The starting design was a 90-residue helical minibinder that had no confidently predicted position on its target, an M67 family peptidase from Candidatus Solibacter sp. (possibly a single domain of that protein). All structures and effects on binding described here were computed, and none was measured.

Target sequence: MIRIEAAAWERMLEHARSCYPEEACGAMVGVRQDALKCVWSAVPLDNVWAGSRRSHYRVDPSELLGIERAAQQQGGEVLGIYHSHPDEEAYFSQTDLQNACPWYCYLVLSIRAGVFAGASGWQPDEDLSAAAEEPLWLPGASGEESKCPGS

Starting binder sequence: MDIFDLVEKVLKAENEEERDERIEELLEFLERMGEQYPSFYDELKEFRKKLKAGGDPKEVLKEFYRKFRRKHPGMRSFFRAIFLIFLSRR

A model of the two together, with the target as the first chain:
Amino acid sequence: MIRIEAAAWERMLEHARSCYPEEACGAMVGVRQDALKCVWSAVPLDNVWAGSRRSHYRVDPSELLGIERAAQQQGGEVLGIYHSHPDEEAYFSQTDLQNACPWYCYLVLSIRAGVFAGASGWQPDEDLSAAAEEPLWLPGASGEESKCPGS
Amino acid sequence: MDIFDLVEKVLKAENEEERDERIEELLEFLERMGEQYPSFYDELKEFRKKLKAGGDPKEVLKEFYRKFRRKHPGMRSFFRAIFLIFLSRR
Repeated sequence: MIRIEAAAWERMLEHARSCYPEEACGAMVGVRQDALKCVWSAVPLDNVWAGSRRSHYRVDPSELLGIERAAQQQGGEVLGIYHSHPDEEAYFSQTDLQNACPWYCYLVLSIRAGVFAGASGWQPDEDLSAAAEEPLWLPGASGEESKCPGS
Repeated sequence: MDIFDLVEKVLKAENEEERDERIEELLEFLERMGEQYPSFYDELKEFRKKLKAGGDPKEVLKEFYRKFRRKHPGMRSFFRAIFLIFLSRR
């Protein structure tokens, strides 16, 4: 299960909307407790894909390494990567799987005509042969509060 | 110097020759750490052997991480950084 705190979720949405019609990407930082991946912070990253960023994203490994260091200093870790699909469904492609890190989870946000249209979470298996859809707990319309342990 | 400094040097390398030198420095550091943890040292030797035999670095690293993470959970973040290097560069 991927649970996202309200501030992190708002940051992801703002970032994804501001990058539209290009793909946004960033790091999800937080803690892991049993099967729960709890995201306290979203760290926007530049999409450094050399081609059309409307359909692809690439993260600079040096920037991601810096975020890993900072997360450890805060008692957390990089849990995974979020990215947006402009004008497409929130799905995890075979290309995404081929480039995945098996210990990261992945969040995909669909942005249609600049408006949030849905999200999906994914956990690759250890062999990267497949990814399972992860339940999402998003803050918002229900009025329920999303909190990480110890918050 | 910590492991993140060594990884950063690999990422900042300007050409393949420099990158290979920085990777060798990183592997030497890991081998010294492995001497303190015998099961880690055995895993690292197998990893190095497969790379020298011409294995695909990405596939070899995936197998190594899978085995190592079960035995040494406290070093997970360390190997995430290394894995990012190999995946991002091939």

Each design added substitutions to the best binder found so far, called the working design, and was compared with it.

## Design 1: positions 11 and 76

L11→D put a charge in place of a hydrophobic side chain in binder helix 1, and R76→N removed a charge from helix 5. Neither original residue had reliable contacts. The design ranked lower and was dropped. Its placement remained uncertain, so no contact could explain the decline.

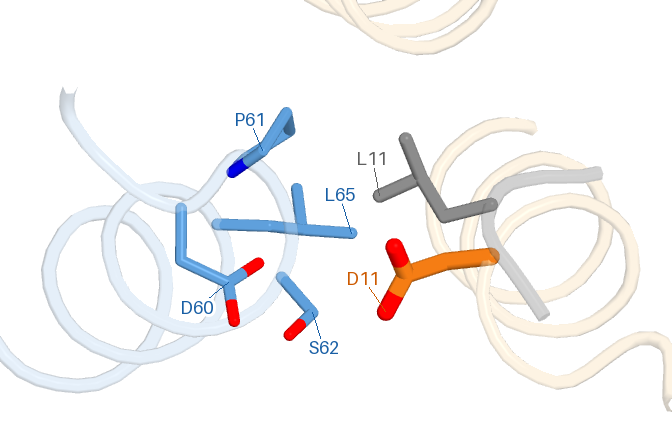
L11→D near target D60, P61, S62 and L65, with the old side chain in gray, the new one in orange and target residues in blue. Only one of the repeated predictions is pictured each time, with dashes for its possible hydrogen bonds; the text follows the consensus of the predictions, so the two can differ.

## Design 2: positions 4, 65 and 70

F4→L in helix 1 and Y65→Q in helix 4 removed aromatic rings, while R70→K, also in helix 4, kept a positive charge. None of the original residues had a known partner. The result was a predicted loss, again without a settled pose, and the effects of the substitutions could not be separated.

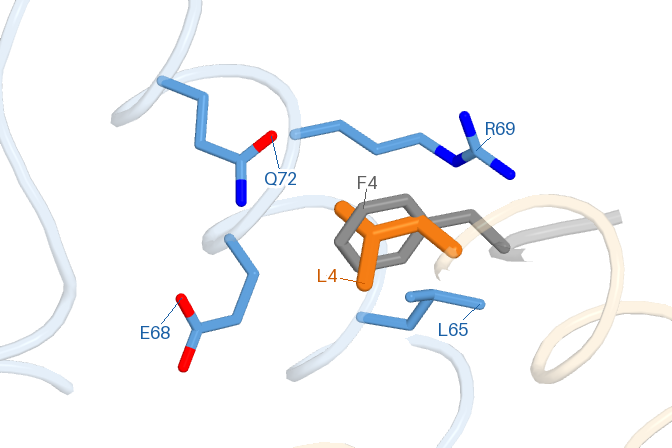
F4→L with target L65, E68, R69 and Q72.

## Design 3: position 8

E8→D shortened an acidic side chain in helix 1 whose contacts were undefined. The ranking was essentially unchanged. No dependable binding mode emerged, and the starting sequence remained the working design.

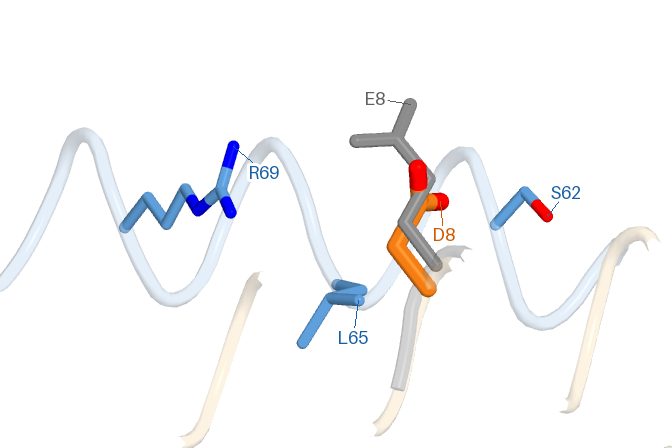
E8→D beside target S62, L65 and R69.

## Design 4: position 2

D2→E lengthened an acidic residue in the binder's N-terminal loop, also without an established partner. This substitution was expected to hurt binding and was discarded. The complex was too uncertain to show why.

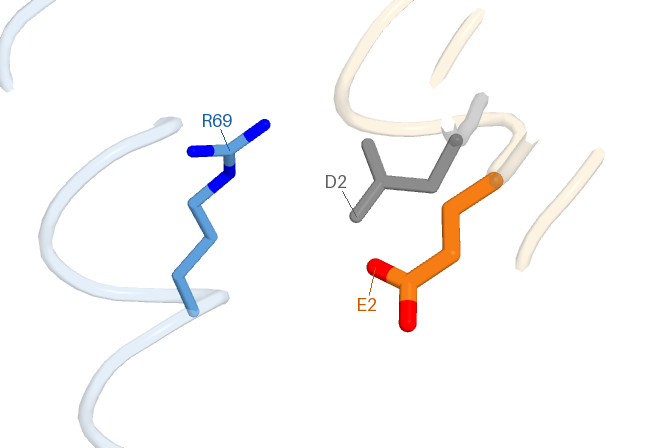
D2→E and target R69.

## Design 5: positions 4, 11 and 76

F4→Y and L11→S made helix 1 more polar, and R76→Y exchanged a charge for a ring in helix 5. The original residues had no assignable contacts. The modelled interaction got weaker, and the set was not kept. The binder still lacked a defined site, leaving the cause open.

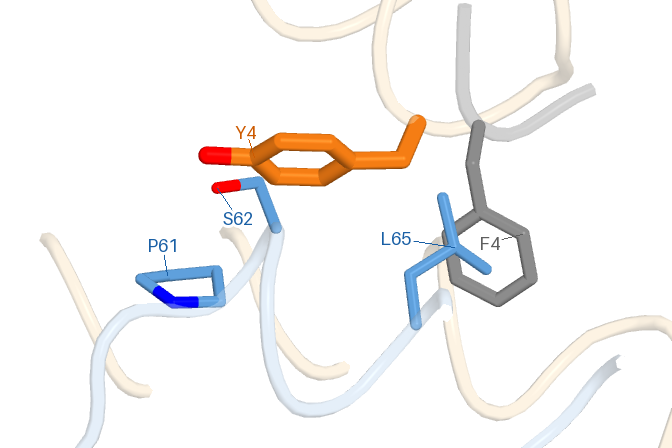
F4→Y with target P61, S62 and L65, the old binder laid onto the new pose.

## Design 6: position 4

F4→D replaced the helix 1 phenyl ring, whose partners were unknown, with a small acid. The design ranked below the starting sequence and was set aside. Losing hydrophobic surface may have mattered, but there was no trustworthy pose against which to check this.

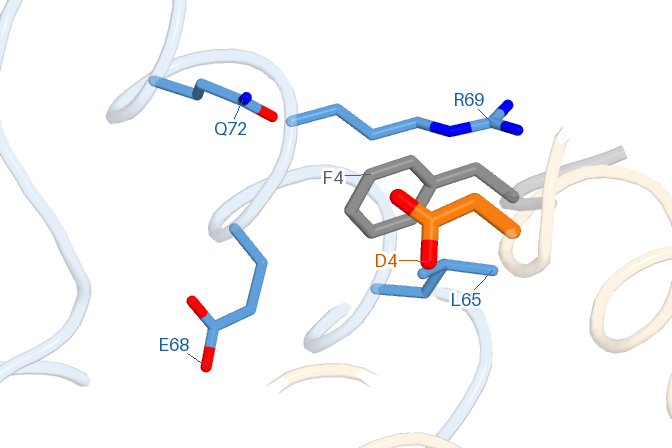
F4→D near target L65, E68, R69 and Q72.

## Design 7: position 83

F83→G removed an entire aromatic side chain from helix 5, at a position with no defined contacts. The predicted gain was large, and this became the working design.

The binder now had a confident pose, in which G83 only grazed target W103. Nearby, binder R80 lay against W103 and formed salt bridges with target E68 and E77, while binder F4 and V7 rested on target L65. The phenyl ring had probably obstructed this close approach. Glycine usually destabilizes a helix, but here the space it left apparently outweighed that cost.

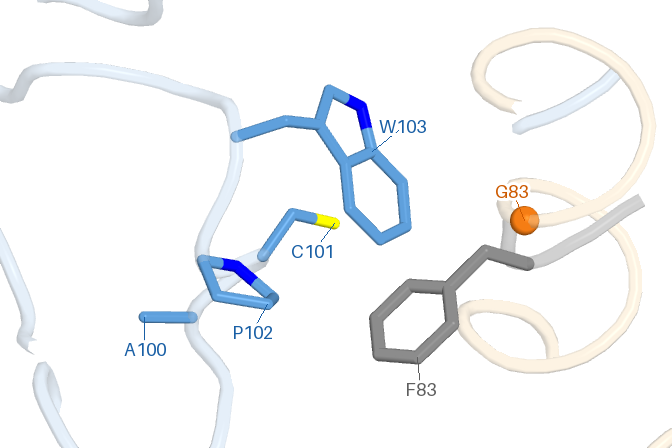
F83→G with target A100, C101, P102 and W103.

## Design 8: position 80

R80→Y replaced the helix 5 arginine that packed against target E68, E77 and W103 and paired with both glutamates. The design ranked far lower and was rejected. The confident pose disappeared. Tyrosine offers packing surface but no positive charge, so the salt bridges were probably an important anchor.

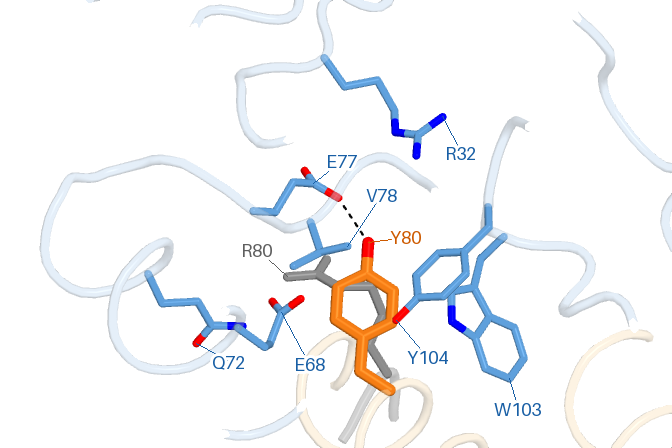
R80→Y among target R32, E68, Q72, E77, V78, W103 and Y104.

## Design 9: positions 7 and 69

V7→Y enlarged a helix 1 residue that rested on target L65. R69→Q neutralized a binder helix 4 residue in marginal contact with target P102, W103 and E126. Together they gave a large predicted loss and were dropped. The binder could no longer be placed reliably. Crowding at L65 and reduced attraction to E126 were both plausible, but neither was tested alone.

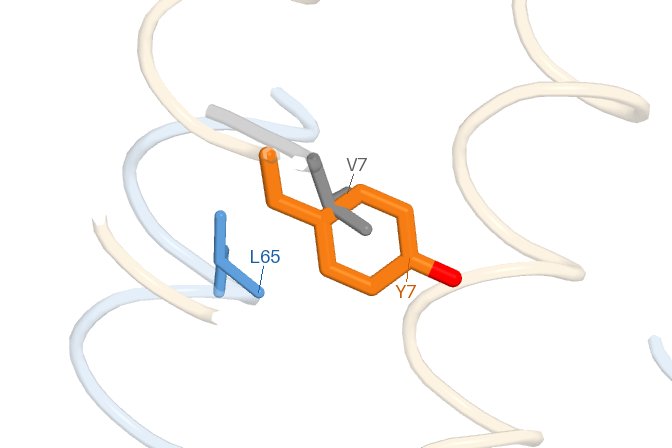
V7→Y against target L65.

## Design 10: position 89

R89→L removed a positive charge from the end of helix 5, where it lay against the similarly charged target R58. The modelled interaction stayed about as strong, and the working design retained R89.

L89 made no consistent contact. Binder K62 and Y65 picked up packing on target L128 and P102, respectively, while binder V7 and L87 lost theirs on target L65 and P61. Any relief of charge repulsion may have been offset by this rearrangement.

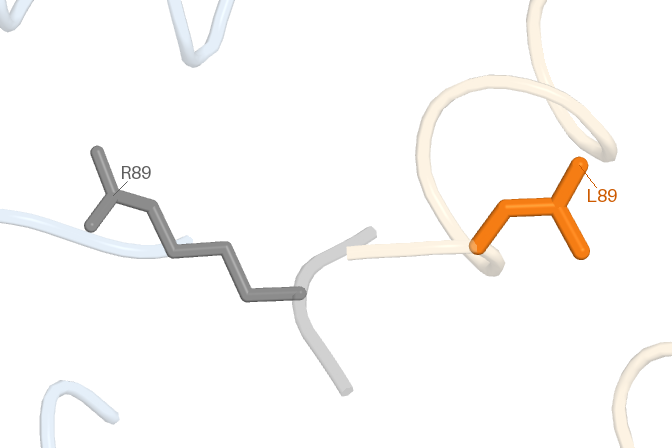
R89→L, with the old binder laid onto the new pose and no target residue close enough to draw.

## Design 11: positions 4, 7 and 69

F4→Y added a hydroxyl to the ring lying on target L65, E68, R69 and Q72, and V7→A trimmed another partner of L65. Binder R69→K altered the residue skimming target P102, W103 and E126. The combination was expected to hurt binding severely and was not adopted.

No well-defined pose survived. As in design 9, binder positions 7 and 69 had both changed, suggesting that at least one needed its original side chain, although a role for Y4 could not be excluded.

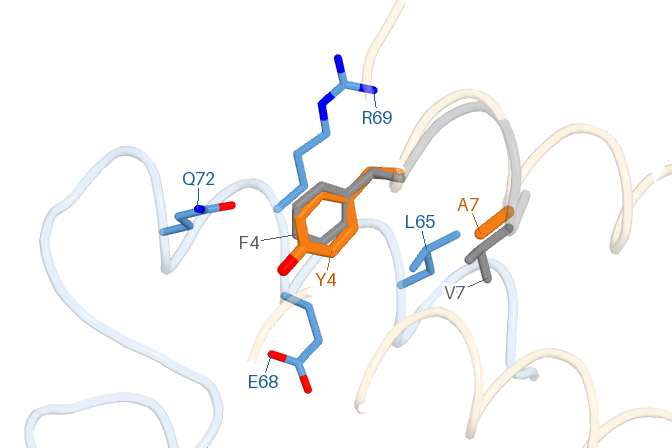
F4→Y and V7→A with target L65, E68, R69 and Q72.

## Design 12: positions 4 and 87

F4→Y again altered the ring on target L65, E68, R69 and Q72, this time alongside L87→F, which enlarged a helix 5 residue touching target P61 and C101. The design ranked higher, and both substitutions were carried forward.

The pose shifted. Y4 kept its contacts except Q72, and F87 lay on target C101, P102 and W103, a nonpolar patch suited to an aromatic ring. Binder L61 reached W103 as R80 left it, and binder K62 packed on target L128 and hydrogen-bonded to the D127 backbone. These contacts made F87 a plausible contributor, though it was not isolated. Y4 was evidently tolerated in this setting.

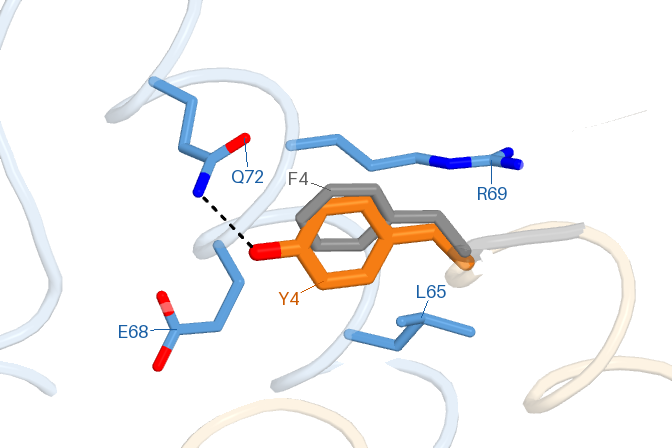
F4→Y beside target L65, E68, R69 and Q72.

## Design 13: positions 66, 79 and 87

R66→I removed a helix 4 contact with target E126 and a salt bridge to D127. In helix 5, F79→V shrank a residue that packed on target W103 and hydrogen-bonded to it through the backbone, and F87→Y added a hydroxyl to the ring on C101, P102 and W103. There was no clear predicted gain or loss, so the working design stood.

I66 and V79 had no persistent contacts, and binder L61 and K62 lost the ones they had just gained. Y87, however, extended to target L128, and binder R80 returned to W103. The changes may have balanced, or the lost contacts may have contributed little.

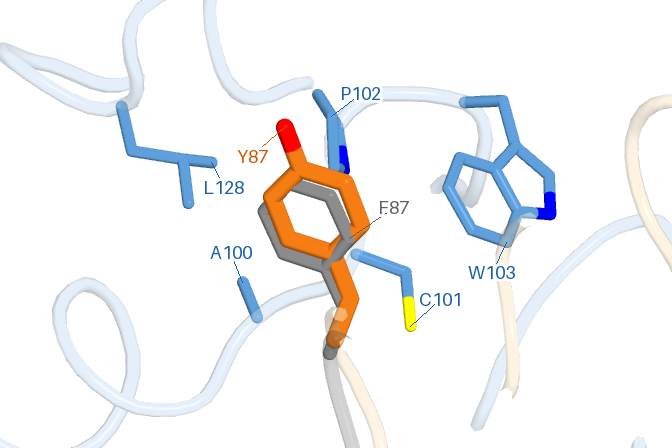
F87→Y with target A100, C101, P102, W103 and L128.

## Design 14: positions 8, 62 and 90

E8→D shortened a helix 1 residue that touched target L65 and formed a salt bridge with target R69. K62→I replaced the helix 4 lysine lying along target P102, D127 and L128 and hydrogen-bonded to the D127 backbone. R90→L changed the binder's last residue, which had a backbone hydrogen bond to target R58. The modelled interaction got stronger, making this the working design.

D8 and I62 kept their packing but gave up their polar bonds. L90 settled on target P61 and made a backbone hydrogen bond to Y106. Elsewhere, binder R80 regained W103 and F87 reached A100, while binder R66 lost its salt bridge. Nonpolar side chains may have suited the proline and leucine surfaces better than charged ones, but no single substitution could be credited.

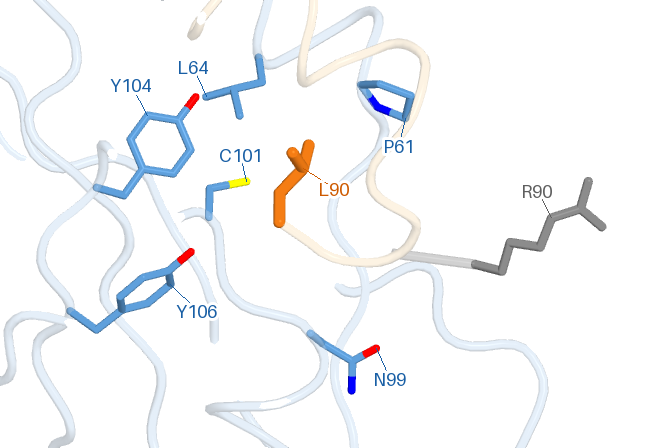
R90→L among target P61, L64, N99, C101, Y104 and Y106.

## Design 15: positions 79 and 89

F79→G removed a helix 5 ring from target W103. R89→Y replaced an arginine that by now touched target W49, Y57, R58 and N99, with a hydrogen bond to the Y57 backbone and a salt bridge to D96. The pair gave a predicted gain and was kept.

Neither new residue held a steady contact. Instead the binder shifted, bringing helix 1 onto target S62 through a hydrogen bond from D8 and packing by L11 and K12. Binder Y4 left target E68, and I62 left P102. The benefit was probably indirect, with the substitutions allowing a better seating of the whole binder.

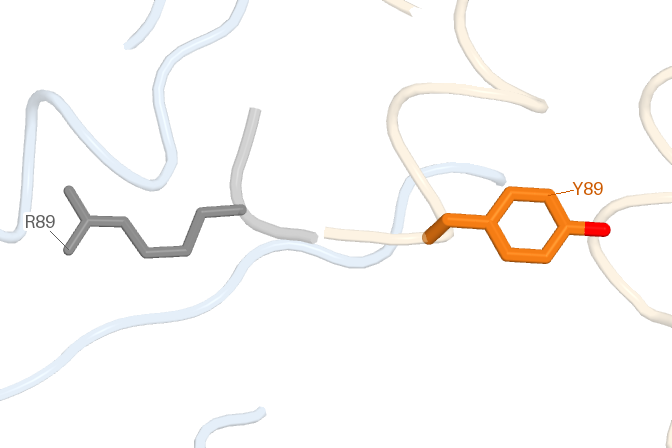
R89→Y, shown with the old binder laid onto the new pose and no target residue within drawing range.

## Design 16: positions 8, 75 and 90

D8→E lengthened the acid that hydrogen-bonded to target S62 and touched L65. M75→Q changed a helix 5 residue with no regular target contact, and L90→R restored a charge where leucine rested on target N99. The design ranked much lower and was discarded.

E8 kept L65 but lost the bond to S62, and binder F68 came away from target W103. Q75 made no lasting contact, while R90 stayed on N99 and added hydrogen bonds to the Q98 and A100 backbones. The shorter acid may have fitted S62 better in this pose, but the contacts did not fully explain so large a loss.

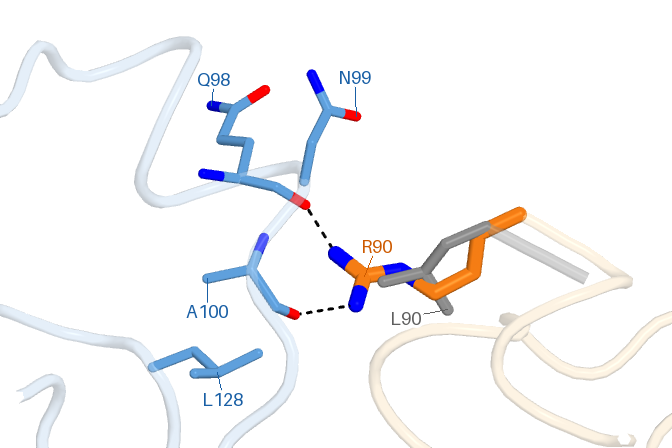
L90→R with target Q98, N99, A100 and L128.

## The final design

Design 15 was the best overall, ranking far above the start and having a confidently predicted interface. It carried F4→Y, E8→D, K62→I, F79→G, F83→G, L87→F, R89→Y and R90→L.

Final binder sequence: MDIYDLVDKVLKAENEEERDERIEELLEFLERMGEQYPSFYDELKEFRKKLKAGGDPKEVLIEFYRKFRRKHPGMRSFGRAIGLIFFSYL

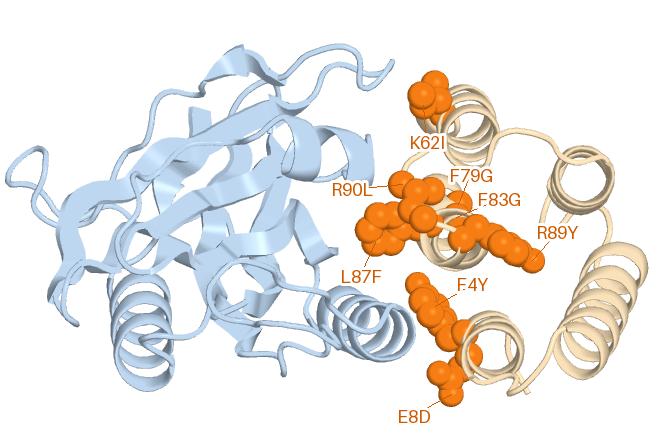
The final complex, with the target in pale blue, the binder in pale orange and side chains that differ from the start as orange spheres.

## What the predictions favor

The predictions favored a binder that left room for target W103 and surrounded it with packing side chains. Glycine at binder position 83 was the only substitution shown to help on its own, and glycine at 79 was part of a later gain. Binder L61, Y65, F68 and R80 contacted W103, while F87 covered target C101, I62 lay on L128 and L90 on N99. On the target helix bearing L65, the model placed an aromatic ring at binder position 4, aliphatic residues at 7, 11 and 84, and a short acid at 8 that bonded to target S62.

Complementary charges bordered these surfaces. Binder R80, paired with target E68 and E77, had the clearest support. Binder R66 and R69 met the acidic E126–D127 loop, although R66 appeared replaceable, and binder D2 and D5 paired with target R69.

The predictions argued against a bulky ring at binder position 83 and against trading the charge at 80 for an aromatic. Less directly, they discouraged changing binder V7 and R69 together, or returning to glutamate at 8 and arginine at 90, changes that did badly in combination with M75→Q.